# Mutating an antibody against Protein ImpC

Our target is Protein ImpC from Enterobacterales: MLRINVCFDASKKVPAKIQQALRAEIEKEILSNYERGVVSVGKGSSAEVSISGVDDDEKKVIMQKLEDIWQSDSWLP

We start from this antibody Fv, with each chain numbered sequentially: VH: EVQLVQSGAEVKKPGASVKVSCKASGYLNEFSLIHWVRQAPGQGLEWIGYIFYYTGRTTYRRKFQGRVTMTADTSTSTVYMELSSLRSEDTAVYYCARSDLLSPSGGPLEYWGQGTLVTVSS VL: DVQVTQSPSSLSASVGDRVTITCRSSQSLTGSDGTNHLSWYLHKPGKAPQLLIYEASDRFSGVPDRFSGSGSGTDFTLTISSLQPEDFATYYCQQHLRRTATFGQGTKVEIK

A model of the two together, with the target as the first chain:
Amino acid sequence: MLRINVCFDASKKVPAKIQQALRAEIEKEILSNYERGVVSVGKGSSAEVSISGVDDDEKKVIMQKLEDIWQSDSWLP
Amino acid sequence: EVQLVQSGAEVKKPGASVKVSCKASGYLNEFSLIHWVRQAPGQGLEWIGYIFYYTGRTTYRRKFQGRVTMTADTSTSTVYMELSSLRSEDTAVYYCARSDLLSPSGGPLEYWGQGTLVTVSS
Amino acid sequence: DVQVTQSPSSLSASVGDRVTITCRSSQSLTGSDGTNHLSWYLHKPGKAPQLLIYEASDRFSGVPDRFSGSGSGTDFTLTISSLQPEDFATYYCQQHLRRTATFGQGTKVEIK
């Protein structure tokens, strides 16, 4: 089961609306290609992304898709 | 905290290539973007491009497309920038700098290497 | 490419002076969520550039509060409220709206 966790730095102002939009975009563009997967987006003591439940080659593919999402404004509300 | 340590100064002739290294001495997470920025004498900062550290995927400024190659060696926490077909106007201090993919605003360059002087002279 | 232009190109000032530098972008750097894709850097000869301000107005860790940033859309300002001897340097704005990261031409702050 693919698991994607995105953690924003709590010291930064990231509105809940943006977090929800990012989750939705990851579900649409990434999780839609997997039979089972989960994404969580939240805040923590430091910025992190973790990807598990896939091998290293697939993790690289997912990381490239995340880069495409971050470098685009198409998912912003 | 991440420290970025770059390779030493280089003197090259026109038409040659140069390869500059940038080694992280602290933790460099899988979501780091390593940018290269240069400053020629009397000029401002000029962005060259970046490499997505974990995947090796690159984005180059159009001006440098075809002359620049960036690579990453995750086993040594090192990225490289190679610039080919050198000209005298490529004489500059070259910096590596790190941003974080996780910034939704397109991440600032938080940590910088000390710079590498590349001199191209006939 | 998004172009950013700084004003002035250089200025002379004395310790204690208030200094204002502007950065103007060829297109809006404000995302639909209100975030500003603009950063400010300080650069001294022989040293690496240093991040001062990100998201137009947020000070980076360890940056003194005499540095402040403001603005949105296409017009941004860096202010040094009381210039100190270590502040004589060249300052750069940088847009990072999309896949590229473009710097302004720089503003050199010199001692009067």

Every structure and binding effect here is computed; none is measured.

## VH R57Y

According to the prediction, R57Y in CDR-H2 makes the antibody better at holding the target. VH Arg57 forms salt bridges with Glu67 and Asp68 on a target helix, and both touches Gln64 and hydrogen-bonds to its backbone. Tyrosine keeps only the packing against Gln64.

But look at the neighbours. VH Phe52 now reaches target Gln64, while VH Thr55 hydrogen-bonds to Gln64 and meets Met63. A closer fit of the loop may outweigh the lost charge pairs. This variant becomes our reference, the best design so far, on which we build.

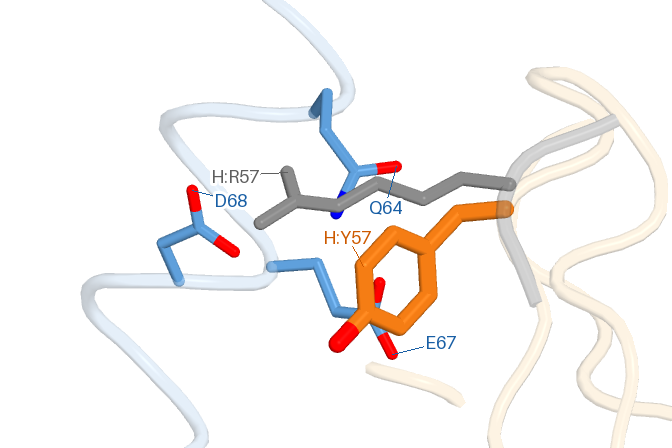
VH R57Y, with the old side chain gray, the new one orange, and target Gln64, Glu67 and Asp68 blue. These views use one predicted model apiece and draw its polar contacts as dashes; the text counts only contacts that most of the models share.

## VH L28T/E30S/Y57R and VL A101S

After these mutations, the predicted affinity is lower. VH Arg57 recovers its salt bridges, but VH Phe52 and Thr55 give up their new interactions with target Gln64, and VH Tyr50 stops packing against Glu67. VH Ser30 loses the glutamate's salt bridge to target Lys59, while VH 28 and VL 101 make no lasting contact either way. We cannot blame any single mutation, and we keep the reference.

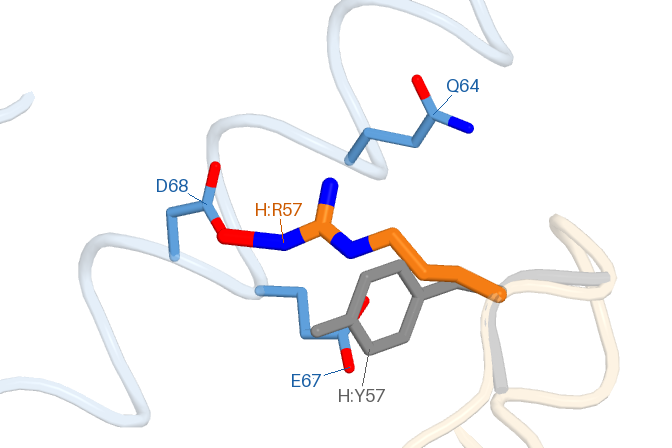
VH Y57R beside target Gln64, Glu67 and Asp68.

## VL S32R

For S32R in CDR-L1, the computed verdict is beneficial. The serine only grazes target Leu76 and Pro77. Arginine lies along that target loop and hydrogen-bonds to the backbone of Asp73, Ser74 and Leu76. Its length and multiple donors probably suit the loop's carbonyl oxygens. We carry it forward.

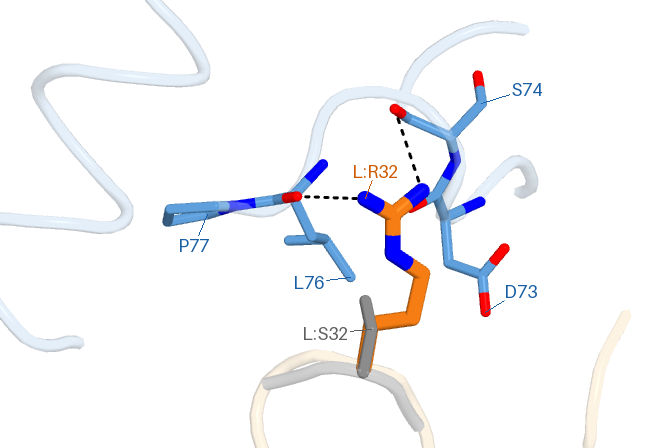
VL S32R beside target Asp73, Ser74, Leu76 and Pro77.

## VH E110W

The prediction says that E110W in CDR-H3 weakens the antibody's hold. VH Glu110 forms a salt bridge with target Lys12, whereas tryptophan finds no steady partner. VL Arg32 also loses its packing against target Asp73. We seem to have traded a useful charge for unused bulk, so the glutamate stays.

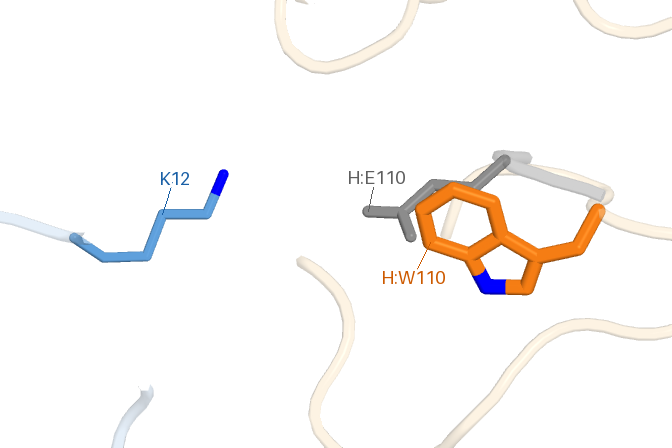
VH E110W beside target Lys12.

## VH Y50F

After Y50F in CDR-H2, the expected affinity is far lower. VH Tyr50 rests against target Glu67 and hydrogen-bonds to it. With phenylalanine, the complex cannot be modelled reliably, so we have no new contacts to read. Still, only a hydroxyl has gone, which suggests that its bond to the carboxylate matters greatly. We keep the tyrosine.

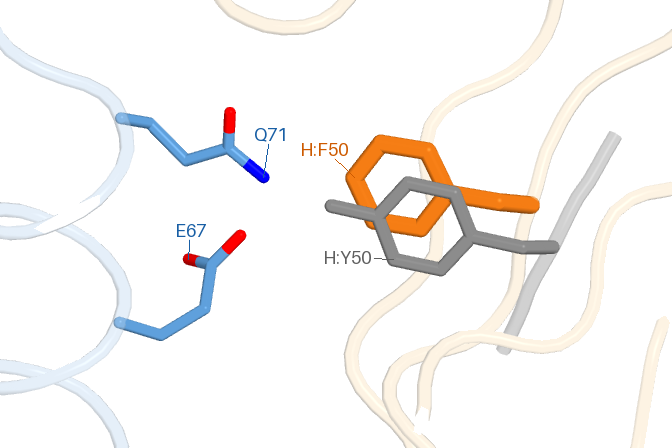
VH Y50F with target Glu67 and Gln71.

## VH E30T/L33Q/Y53P/S103Q

Taken together, these mutations are predicted to be beneficial. In CDR-H1, VH Leu33 only brushes target Glu67 and Gln71, while glutamine hydrogen-bonds to Glu67. Nearby, VH Phe31 shifts from target Ala47 and Glu48 onto the helix at Met63, Leu66 and Glu67.

There are losses too. VH Thr30 gives up the salt bridge to target Lys59, which VH Tyr54 also leaves. VH Gln103 lacks the serine's backbone hydrogen bond to target Trp70, and VH 53 has no stable contact before or after. Better engagement of the helix plausibly pays for the losses, though no mutation is tested alone. All four enter the reference.

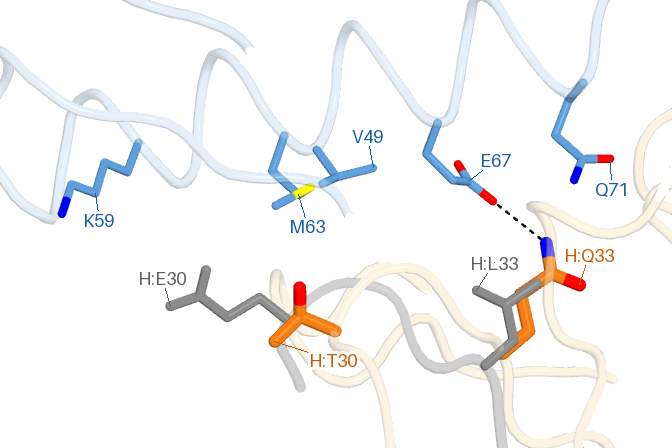
VH E30T/L33Q with target Val49, Lys59, Met63, Glu67 and Gln71.

## VL R98Y/R99S

In the prediction, R98Y/R99S in CDR-L3 makes the antibody much worse at holding the target. VL Arg99 forms salt bridges with target Glu67 and Asp68 and leans on Gln71, while VL Arg98 skims Gln71 and Asp73. Their replacements merely graze Gln71. Removing positive charge from this acidic patch is the likely cost, and both arginines stay.

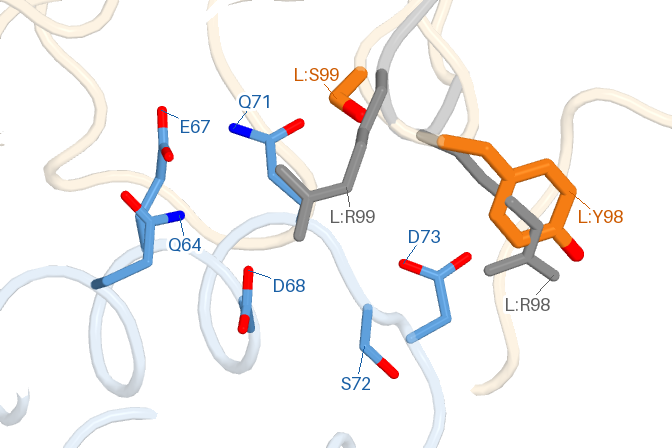
VL R98Y/R99S facing target Glu67, Asp68, Gln71 and Asp73.

## VH P104G/S105I/G107N

With these CDR-H3 mutations, the modelled affinity is higher. Of the old residues, only VH Pro104 even brushes the target, at Lys13. Now VH Gly104 lightly touches target Phe8, Val14 and Trp70; VH Ile105 approaches target Ile18, Trp75 and Leu76; and VH Asn107 skims target Trp70 and Gln71. VH Gln103 also settles against target Lys12. Losing the rigid proline may let the loop follow this largely hydrophobic surface, but we cannot divide the credit. We adopt all three.

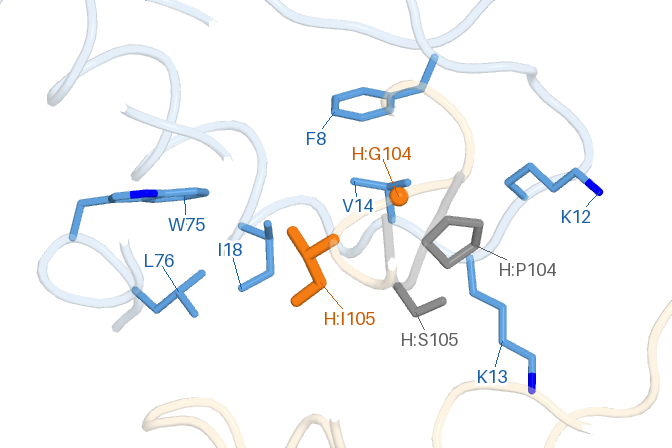
VH P104G/S105I among target Phe8, Lys13, Val14, Ile18, Trp75 and Leu76.

## VH Y54D/Y57T/G104A/I105M

The computed verdict on this variant is strongly detrimental. In the reference, VH Tyr54 covers target Lys60 and Met63, VH Tyr57 covers target Gln64, and VH Gly104 and Ile105 make light contacts. The variant has no trustworthy bound structure. Stripping two aromatic rings from the helix could explain that, although the CDR-H3 mutations may contribute. We take none forward.

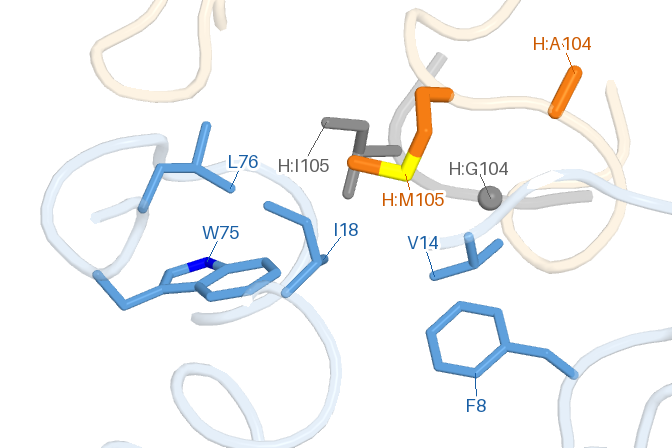
VH G104A/I105M with target Phe8, Val14, Ile18, Trp75 and Leu76.

## VL T30L

According to the prediction, T30L leaves the antibody's hold about the same. Neither threonine nor leucine at this CDR-L1 position makes a lasting contact, so the extra hydrophobic surface apparently has nothing to meet. The reference is unchanged.

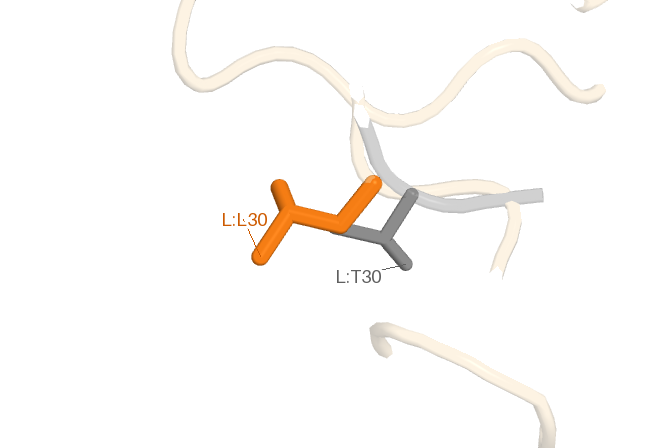
VL T30L, with no target residue near enough to show.

## VH G106V and VL G31L

After this pair of mutations, the predicted affinity rises. VL Gly31 has no steady contact, but leucine packs against target Asp73 and Leu76, on the loop that VL Arg32 already holds. VH 106 stays out of regular contact, although VH Gly104 gains a backbone hydrogen bond to target Trp70. The benefit could come from the leucine's packing, a subtly reshaped CDR-H3, or both. The pair joins the reference.

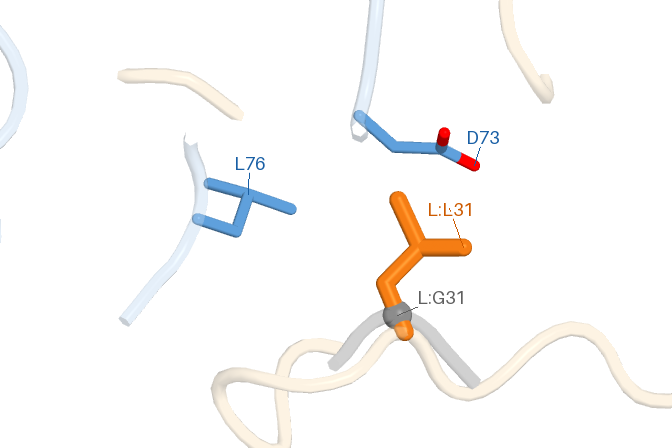
VL G31L beside target Asp73 and Leu76.

## VH F52Q and VL L31Q/D33Y

This variant is predicted to be highly detrimental. VH Phe52 spans target Met63, Gln64 and Glu67; glutamine keeps only Glu67, and VH Thr55 loses target Lys60. VL Gln31 retains target Leu76 but drops Asp73. VL Tyr33 keeps the aspartate's contact with target Ile18 and exchanges Leu76 for Pro15, Lys17 and Pro77. Those additions apparently cannot repay the lost packing, so we discard the variant.

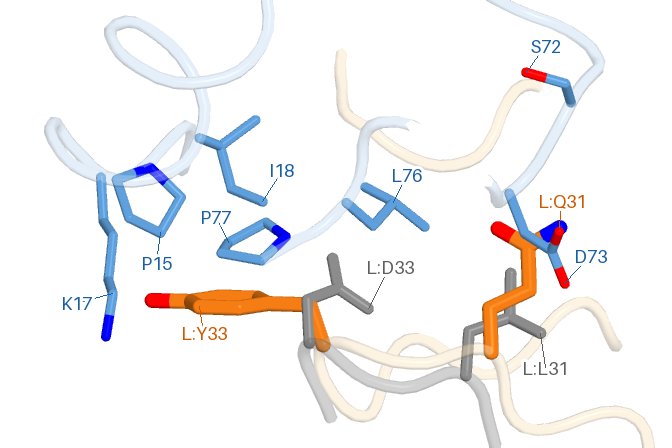
VL L31Q/D33Y with target Pro15, Lys17, Ile18, Asp73, Leu76 and Pro77.

## VH F52R

By the prediction, F52R alone makes the antibody far worse at holding the target. You might expect arginine to suit nearby target Glu67, yet no dependable bound arrangement emerges. The phenyl ring it replaces lies across target Met63, Gln64 and Glu67. Together with the previous variant, this suggests that the site needs a flat, nonpolar face. VH Phe52 stays.

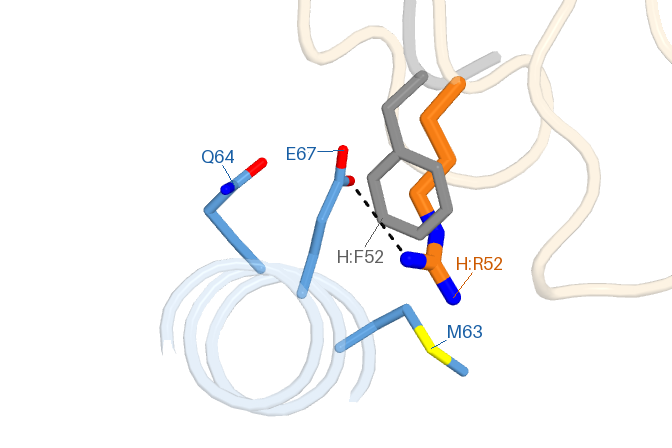
VH F52R with target Met63, Gln64 and Glu67.

## VH Y54L/L101N/L102K/G104L

After these mutations, the computed affinity is much lower. In the reference, VH Leu102 nestles against target Phe8, Ala47, Glu48 and Val49 and pairs its backbone with Asp9. VH Leu101 packs against target Trp70 and, like VH Gly104, hydrogen-bonds to it through the backbone. VH Tyr54 covers target Lys60 and Met63.

The new complex is too uncertain to interpret. Burying polar groups in place of leucines could be costly, as could crowding VH 104 or losing the tyrosine ring. We keep the reference.

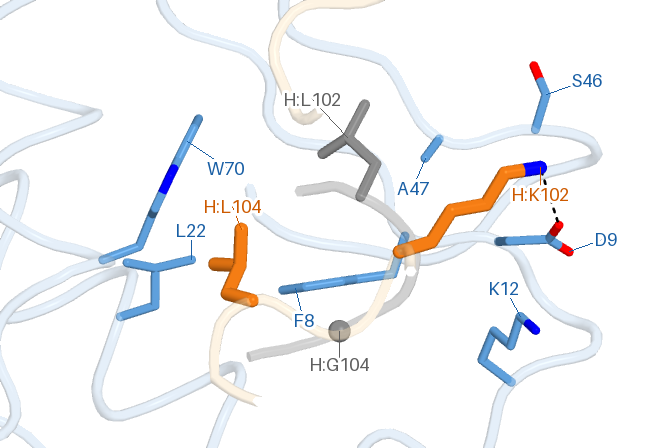
VH L102K/G104L with target Phe8, Asp9, Ala47 and Trp70.

## VL D33N

For D33N in CDR-L1, the predicted verdict is essentially neutral. VL Asp33 touches target Ile18 and Leu76. Asparagine keeps only Leu76, while VH Gln103 gains a hydrogen bond to target Lys12. The negative charge seems dispensable beside these nonpolar partners, but with no clear gain the aspartate remains.

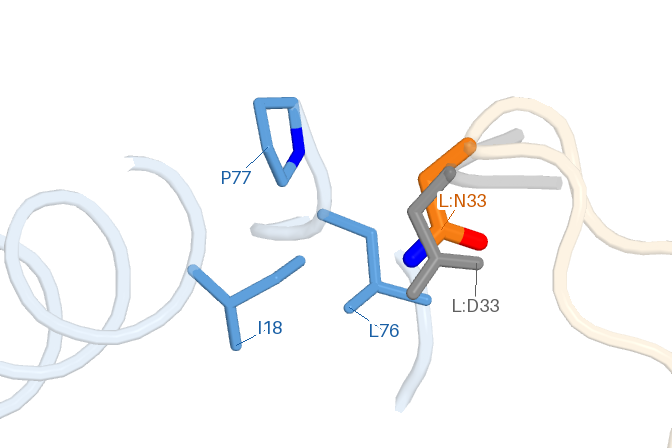
VL D33N beside target Ile18, Leu76 and Pro77.

## VH N29Y/F31W/Q103D

The prediction gives this variant a weaker hold on the target. VH Tyr29 only grazes target Ala47, as the asparagine does. VH Trp31 meets the same target residues as phenylalanine, while VH Tyr50 and Phe52 lose packing against target Glu67 and Gln64, respectively. VH Asp103 still touches target Lys12 but brings a negative charge close to target Asp9. Crowding by the larger ring or charge repulsion could be responsible, and the reference stands.

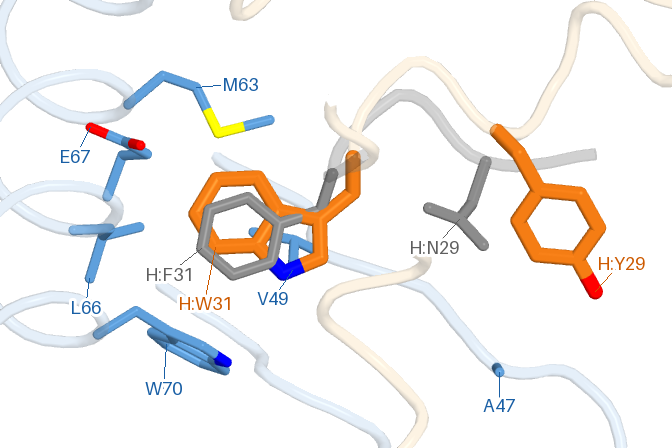
VH N29Y/F31W with target Ala47, Val49, Met63, Leu66, Glu67 and Trp70.

## VH E30T/L33Q/Y53P/R57Y/S103Q/P104G/S105I/G106V/G107N and VL G31L/S32R

These mutations make up our best design, which has a confidently modelled interface and is predicted to bind far better than the start: VH: EVQLVQSGAEVKKPGASVKVSCKASGYLNTFSQIHWVRQAPGQGLEWIGYIFPYTGYTTYRRKFQGRVTMTADTSTSTVYMELSSLRSEDTAVYYCARSDLLQGIVNPLEYWGQGTLVTVSS VL: DVQVTQSPSSLSASVGDRVTITCRSSQSLTLRDGTNHLSWYLHKPGKAPQLLIYEASDRFSGVPDRFSGSGSGTDFTLTISSLQPEDFATYYCQQHLRRTATFGQGTKVEIK

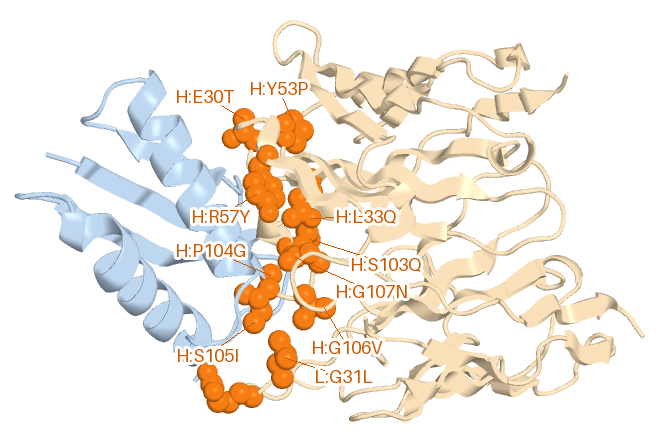
The final complex, with the target pale blue, the antibody pale orange and the mutated side chains as orange spheres.

So what does ImpC want from a binder? Along its helix from Lys60 to Trp70, the predictions favor aromatic rings at VH 31, 52, 54 and 57, supported by VH Thr55. Around target Glu67, they favor hydrogen-bond donors, VH Tyr50 and Gln33, with VL Arg99 pairing with target Glu67 and Asp68 and VL Arg98 with target Asp73.

In CDR-H3, they favor nonpolar side chains at VH 101, 102 and 105, glycine at 104 and glutamate at 110. Against the target's terminal loop, they favor leucine at VL 31 and a long donor, arginine, at VL 32. Many of these preferences rest on grouped mutations and remain tentative.

The predictions argue against removing the VH Tyr50 hydroxyl, putting polar residues at VH 52, 101 or 102, stripping the CDR-L3 arginines, or placing an acid near target Asp9. And they do not always reward a salt bridge: at VH 57, they prefer a tyrosine that makes none.